# Side-chain changes in a minibinder against a Nostoc DUF4440 protein

The target was a DUF4440 domain-containing protein from the cyanobacterium Nostoc. Its binding site spanned strands, helices and loops, mixing hydrophobic and polar side chains.

Target sequence: MEITLIEQLEERLRQAMLKNDVSTLEELIANDLVFTTHTGELIDKQTDLEAHRSPIQKLVLLQAQQQRVQLYGNTAVVTVKMEVAGTLEGKAFAGIYRYTRVWASQPQENWQVVAGHVSEVL

Starting binder, a 70-residue design with three helices: MTEKEFKEAMRLLKKLFRLIKYAKNRKEAAKVLRKIRRIVKNSKPGEKREIAEKILHKAEKDFFASYLNN

A model of the two together, with the target as the first chain:
């Protein structure tokens, strides 16, 4: 039951990323988010959301593979491999990335992403 | 590429990498990217241009990947 809920939330997140749906990202991401970028930098929720307000990048592929959900009480750890393709300023890019995300059940009964890390799969 | 062009391209690349990290100025990052592309495109072939092209490609890839930090 809770695994299915986390899988549905991961799908909402994936669609929001693909469509730059800042409203949905605002809902799904905790205010105290700590995210480790593909270059090893730490960013917060505001930085995460601001990236999606830009019109200069378009994703055409964001496909999940090998998704696993592990529950630990009020937290869930998700790992997932993402096939990614799109454009930035008229140039095409593609890659494979692996995410680890931690979802936590918040006081308002909503699960939100509280931590994450993305690395490129070479 | 001349030494002057190379130094300017490197200065702008450092600025671009900083702008990419902090998402606050995505439009400014795009303007800086376009300026670097113009310098490289307008320069003569050679070792400096090849180095600048490799660093530019890295910056472009990082810029694209900055939309994946969720």
């Amino acid at each position: 039951m809770e695994i299915t809920l986390i899988e549905q939330l991961e799908e909402r997140l994936r669609q929001a990323m693909l469509k730059n749906d800042v409203s949905t990202l605002e809902e799904l991401i905790a205010n105290d988010l700590v995210f480790t970028t593909h270059t090893g930098e730490l960013i917060d929720k505001q930085t995460d959301l601001e990236a999606h307000r830009s019109p200069i990048q378009k994703l055409v592929l964001l496909q999940a593979q090998q998704q696993r959900v592990q529950l630990y009480g009020n937290t869930a750890v998700v790992t997932v491999k993402m096939e990614v393709a799109g454009t930035l300023e008229g140039k095409a890019f593609a890659g494979i990335y692996r995410y680890t995300r931690v979802w936590a059940s918040q006081p308002q009964e909503n699960w939100q992403v509280v931590a994450g890390h993305v690395s490129e799969v070479l | 590429m001349t030494e002057k062009e190379f130094k300017e391209a490197m200065r702008l690349l450092k600025k671009l990498f900083r702008l990419i990290k902090y998402a606050k100025n995505r439009k400014e990052a795009a303007k800086v990217l376009r300026k670097i592309r113009r310098i490289v495109k307008n320069s003569k072939p050679g070792e400096k241009r090849e180095i600048a092209e490799k660093i530019l490609h890295k910056a472009e890839k990082d810029f694209f990947a900055s939309y994946l930090n969720n």

All structures and binding effects were computed, not measured. Each variant was built on the best design so far, the incumbent, and its changes were kept only if it replaced that design.

## 1. Y67H

Binder Y67, in helix 3, lay against target A51, S54 and Q57 and hydrogen-bonded to S54. With Y67H, the target was predicted to find the binder an essentially unchanged partner. Histidine kept A51 and Q57 but released S54, suggesting that the hydrogen bond mattered little.

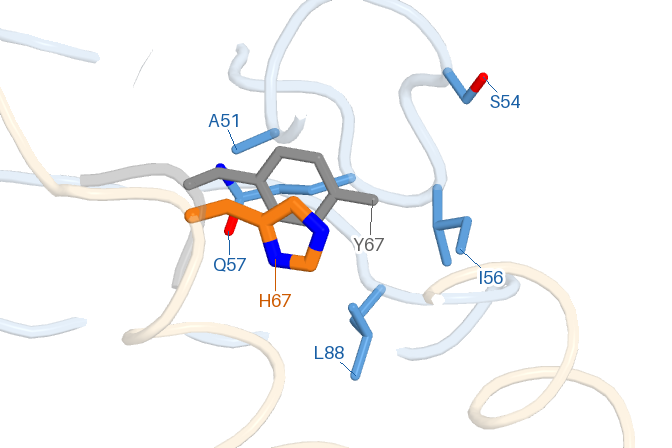
Y67H near target A51, S54 and Q57, with the old side chain gray, the new one orange and target residues blue. Throughout, dashed lines are the polar contacts of just the one model drawn; the text goes by what most predictions agree on, which may be fewer bonds.

## 2. Y22R and Y67F

Binder loop residue Y22 grazed target T47, while Y67 hydrogen-bonded to target S54. Together, Y22R and Y67F were predicted to favor binding, giving a new incumbent. R22 made no stable contact, whereas F67 exchanged S54 for target I56 and L88. A nonpolar ring plausibly suited these greasy neighbors, although neither change was tested alone.

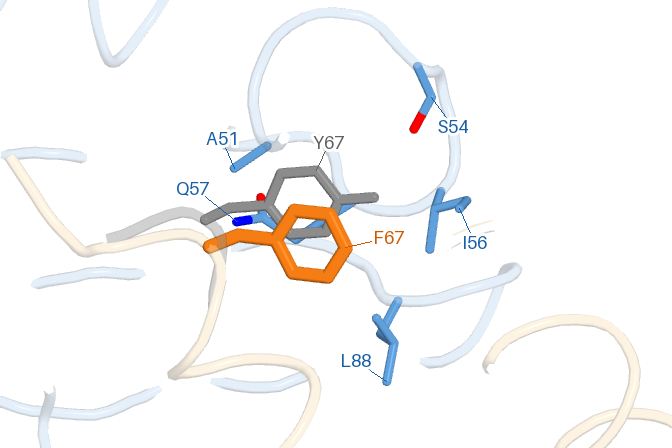
Y67F among target A51, S54, I56, Q57 and L88.

## 3. D62E

In helix 3, the backbone of binder D62 hydrogen-bonded to target H38. Versus the incumbent, D62E was probably the stronger binder by prediction, and it was carried forward. The longer glutamate only brushed target H38 and T39, so contacts did not explain the gain. Its greater helix propensity may have helped.

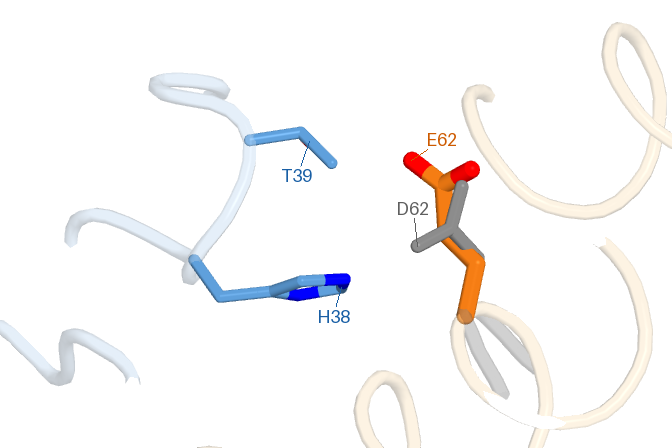
D62E beside target H38 and T39.

## 4. F64H

Binder F64, in helix 3, nestled among target Q57, L59, V84, G86, T87, L88 and F93. F64H made the predicted interaction much weaker. Histidine retained only L88 and F93 from that set and added a hydrogen bond to target Y97. The smaller, polar ring apparently filled this hydrophobic pocket poorly.

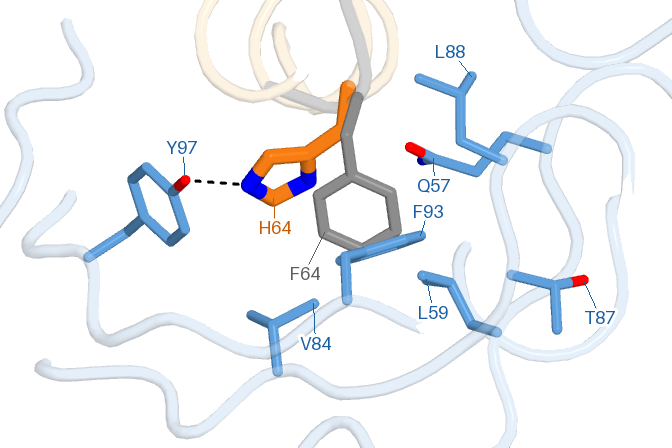
F64H among target L59, V84, L88, F93 and Y97.

## 5. L33K, K61G and F67Y

Binder L33, in helix 2, touched target L88 and E89. In helix 3, K61 met target F93 and E120, and F67 met target A51, I56, Q57 and L88. With L33K, K61G and F67Y, the target was expected to find the binder a looser partner. K33 gained a salt bridge to E89, but G61 lost the one to E120 and Y67 lost L88. Glycine may also have loosened the helix, though no single change could be blamed.

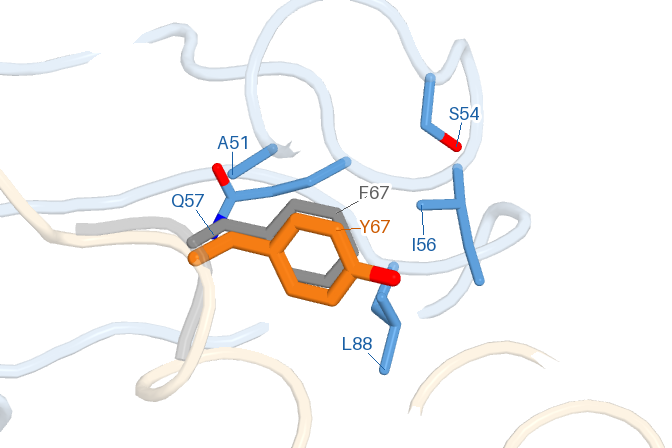
F67Y near target A51, I56, Q57 and L88.

## 6. R34E, F63V and F64T

Binder R34, in helix 2, paired with target E89. In helix 3, F63 rested on target I56 and L88, and F64 filled its pocket. Combining R34E, F63V and F64T was predicted to be highly unfavorable for binding. No reliable bound arrangement emerged. Charge repulsion and the removal of two rings were both plausible causes.

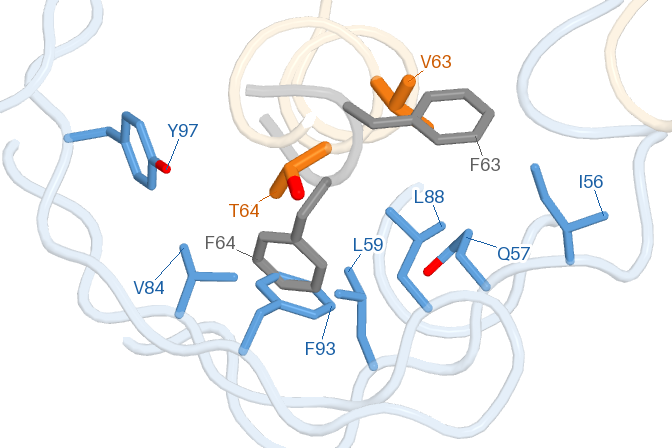
F64T and F63V near target I56, L59, V84, L88 and F93.

## 7. F64Q

Binder F64 occupied the pocket lined by target L59, V84, L88 and F93. Versus the incumbent, F64Q was modelled as a far weaker binder. Glutamine held only F93 and, like histidine, hydrogen-bonded to target Y97. Again, a polar bond seemed a poor substitute for buried hydrophobic surface.

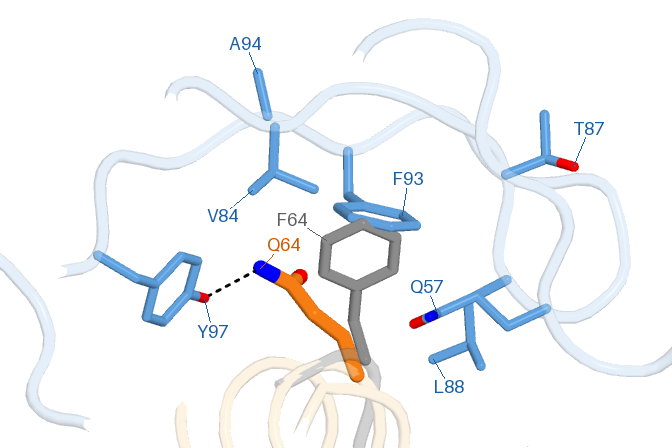
F64Q among target V84, L88, F93 and Y97.

## 8. K27Y

Binder K27, in helix 2, scarcely reached target I56. K27Y made the predicted interaction neither clearly stronger nor weaker. Tyrosine spread across target S54, P55 and I56, but extra contact at this probably exposed rim seemed to add little.

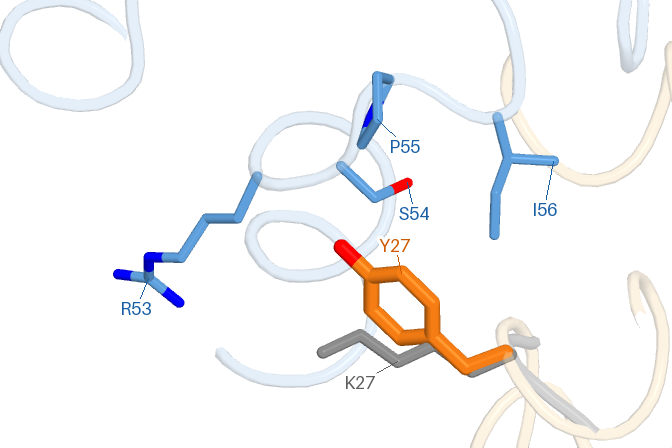
K27Y beside target S54, P55 and I56.

## 9. N69S

N69, in the binder's C-terminal tail, touched target F35, T37 and I43. With N69S, the target was predicted to find the binder a tighter partner, and this variant became the incumbent. Serine kept F35 and hydrogen-bonded to target D48. Its short side chain probably placed a hydroxyl well for that carboxylate.

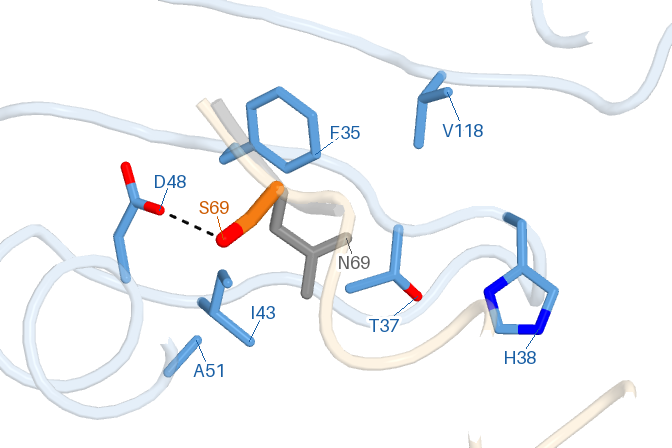
N69S near target F35, T37, I43 and D48.

## 10. F67Q

Binder F67 lay against target A51, I56 and Q57. F67Q was computed to be unfavorable for binding. Glutamine kept only Q57, and binder F64 lost its backbone hydrogen bond to that residue. A flexible amide apparently covered this patch less well than a flat ring.

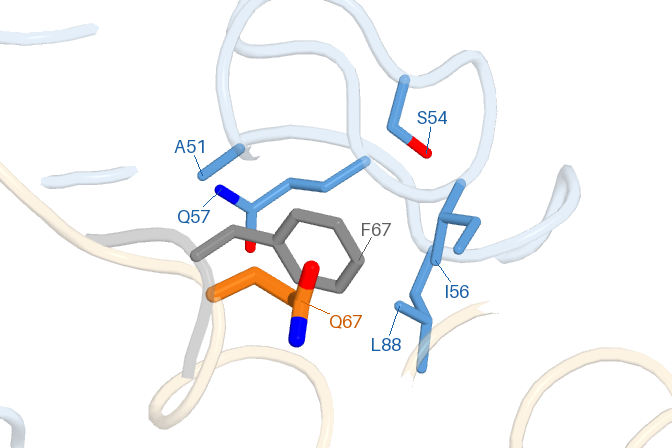
F67Q near target A51, I56 and Q57.

## 11. R34V and E62L

Binder R34 formed a salt bridge with target E89, while E62 skimmed target H38 and T39. Versus the incumbent, the variant with R34V and E62L was expected to bind much more weakly. L62 settled against H38 and T39, but V34 had no lasting contact. Losing the salt bridge was a likely cost, although leucine could also have contributed.

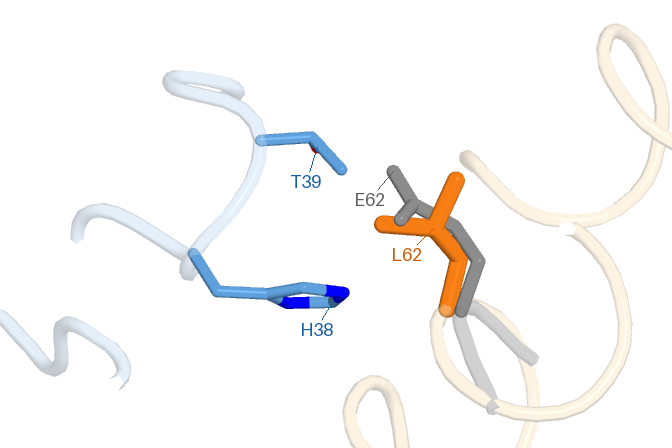
E62L beside target H38 and T39.

## 12. A30V

Binder A30, in helix 2, touched target I56 and E89. A30V left the predicted interaction about as strong as before. Valine met the same partners, while binder L33 slipped off target L88. The added bulk seemed tolerated but unrewarded.

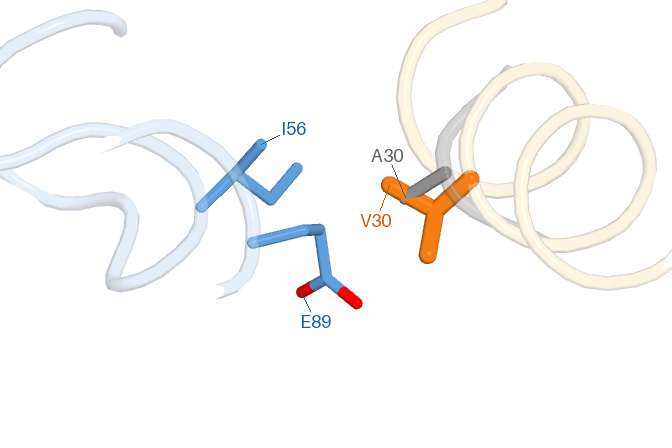
A30V near target I56 and E89.

## 13. L68F

Binder L68, just past helix 3, contacted target L59, V84 and Y97, and its backbone bonded to target Y99. With L68F, the target was predicted to find the binder a much looser partner. Phenylalanine kept those contacts, but binder S69 and the N70 backbone lost hydrogen bonds to target D48. The larger ring may have displaced the tail.

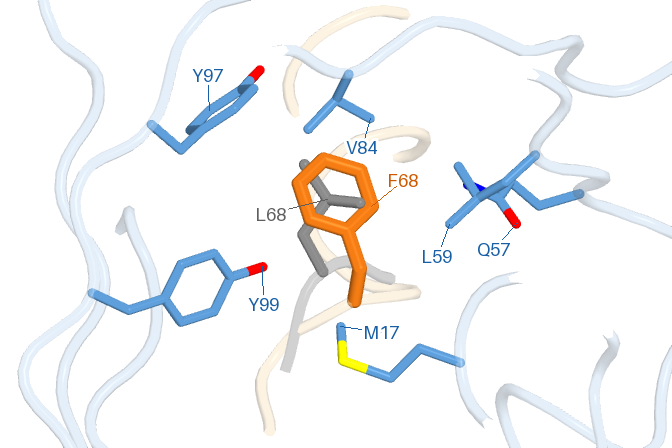
L68F among target L59, V84, Y97 and Y99.

## 14. A23S and F67R

Binder loop residue A23 grazed target T47, and F67 covered target A51, I56 and Q57. A23S with F67R was predicted to be strongly unfavorable for binding. The complex could not be modelled with confidence. A charge on this largely nonpolar patch was the likelier cause, though the changes were not separated.

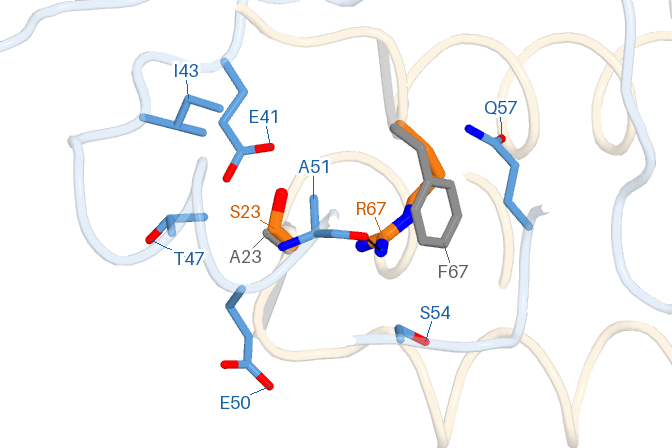
F67R and A23S near target T47, E50, A51 and Q57.

## 15. E62P

Binder E62 made only glancing contact with target H38 and T39. Versus the incumbent, E62P was predicted to be by far the weaker binder. The proline backbone hydrogen-bonded to H38, and no lost contact explained the decline. Lacking an amide hydrogen, proline probably distorted helix 3 just before F63 and F64.

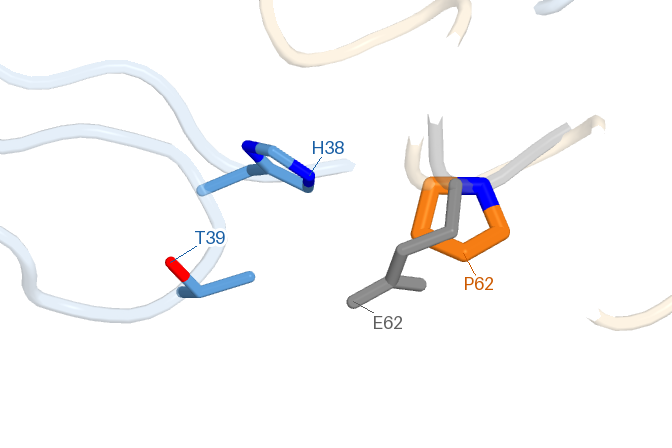
E62P beside target H38 and T39.

## 16. R26Q and A65L

Binder R26, in helix 2, leaned on target A51, and A65, in helix 3, on target H38 and Y97. R26Q with A65L made the computed interaction much weaker. Q26 shifted to target S54 and I56. L65 kept alanine's partners, but binder F64 lost target L88. Leucine may have wedged the helix outward, although R26Q could have shared the blame.

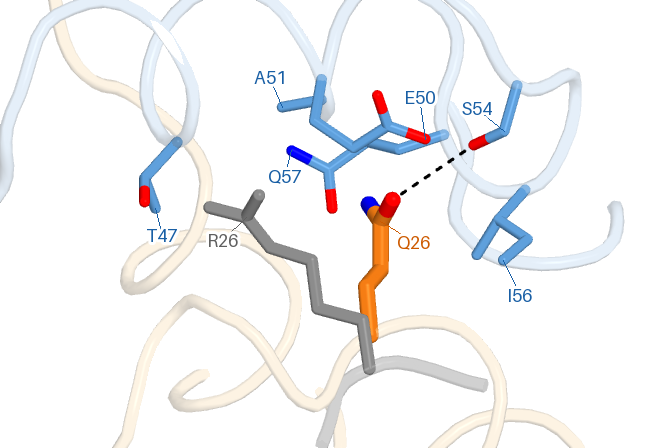
R26Q near target A51, S54 and I56.

## 17. A9V, K15E and A30V

Binder A9 and K15, in helix 1, had no persistent target contacts, while A30 touched target I56 and E89. With A9V, K15E and A30V, the target was expected to find the binder a tighter partner, and all three were kept. These positions gained no partners, but binder R22 formed a salt bridge with target E41, and binder K61 bonded to the backbone of target A94. Since A30V alone had been neutral, the helix 1 changes may have helped indirectly.

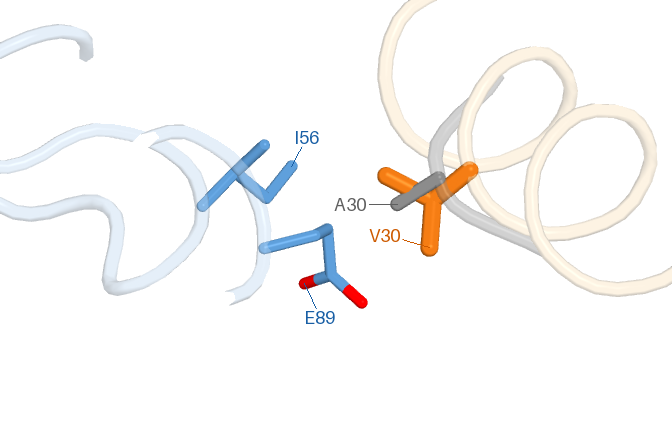
A30V near target I56 and E89.

## 18. R26K and F67Y

Binder R26 brushed target T47, A51 and I56, while F67 met target A51, I56, Q57 and L88. R26K with F67Y was modelled as very unfavorable for binding. Y67 kept those partners and K26 only grazed A51, but binder R22 and A23 lost their bonds to target E41. Either the added hydroxyl or the shorter cation might have shifted the binder.

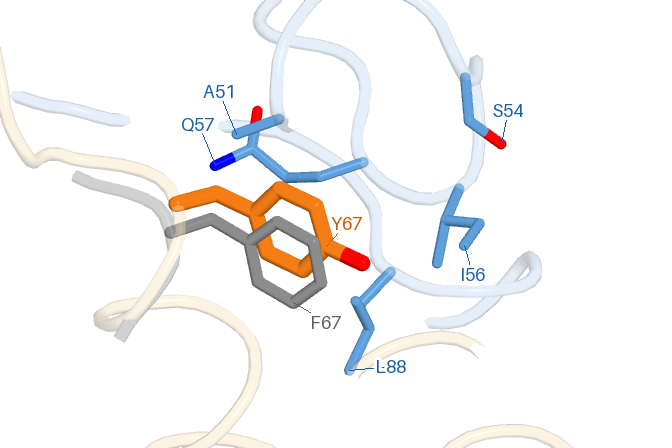
F67Y near target A51, I56, Q57 and L88.

## 19. A65V

Binder A65 sat against target H38 and Y97. Versus the incumbent, A65V was predicted to be the weaker binder. Valine kept both partners, but hydrogen bonds to target E41, A94 and Y99 disappeared elsewhere. As with leucine, the space seemed too tight, and valine also suits helices poorly.

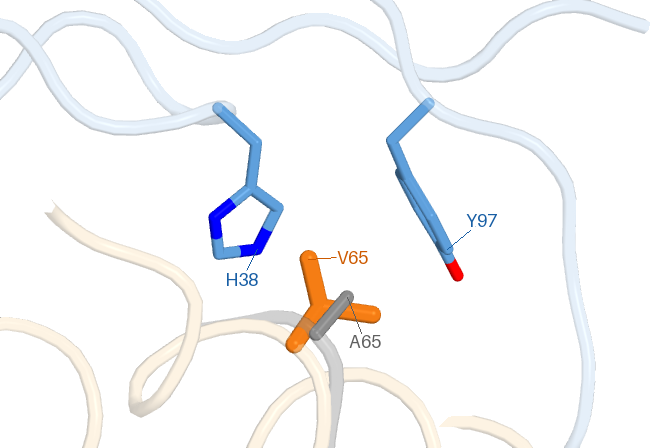
A65V beside target H38 and Y97.

## What the target wanted

The best design was variant 17, carrying A9V, K15E, Y22R, A30V, D62E, Y67F and N69S. It was predicted to bind far better than the start, with a confidently modelled interface.

Final sequence: MTEKEFKEVMRLLKELFRLIKRAKNRKEAVKVLRKIRRIVKNSKPGEKREIAEKILHKAEKEFFASFLSN

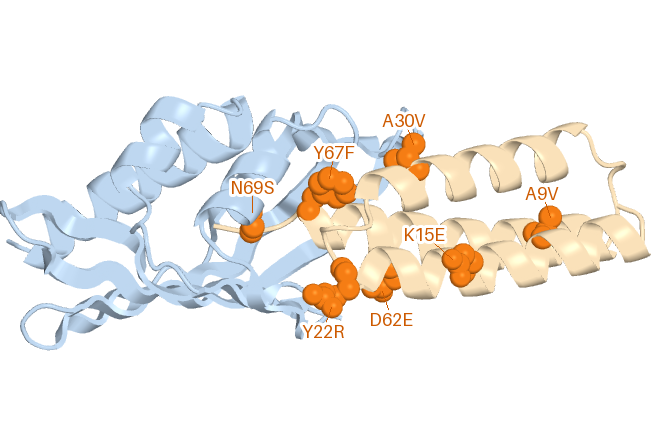
The final complex, with the target pale blue, the binder pale orange and side chains differing from the start as orange spheres.

The predictions favored a hydrophobic core on binder helix 3. F64 filled the pocket of target L59, V84, L88 and F93, while F63 and F67 covered target I56 and L88. Position 67 preferred a ring, apparently phenylalanine most of all. Nearby, fit seemed to matter more than bulk, favoring alanine at 65, leucine at 68 and a serine at 69 that reached target D48. Glutamate was the best residue tried at 62.

Around this core, binder R22, R34, E60 and K61 paired with target E41, E89, K91 and E120, respectively, and binder N70 bonded to target D48, H52 and R101. Their individual worth was not isolated. The predictions argued against polar residues at binder position 64, flexible polar chains at 67, larger side chains at 65 or 68, and proline at 62.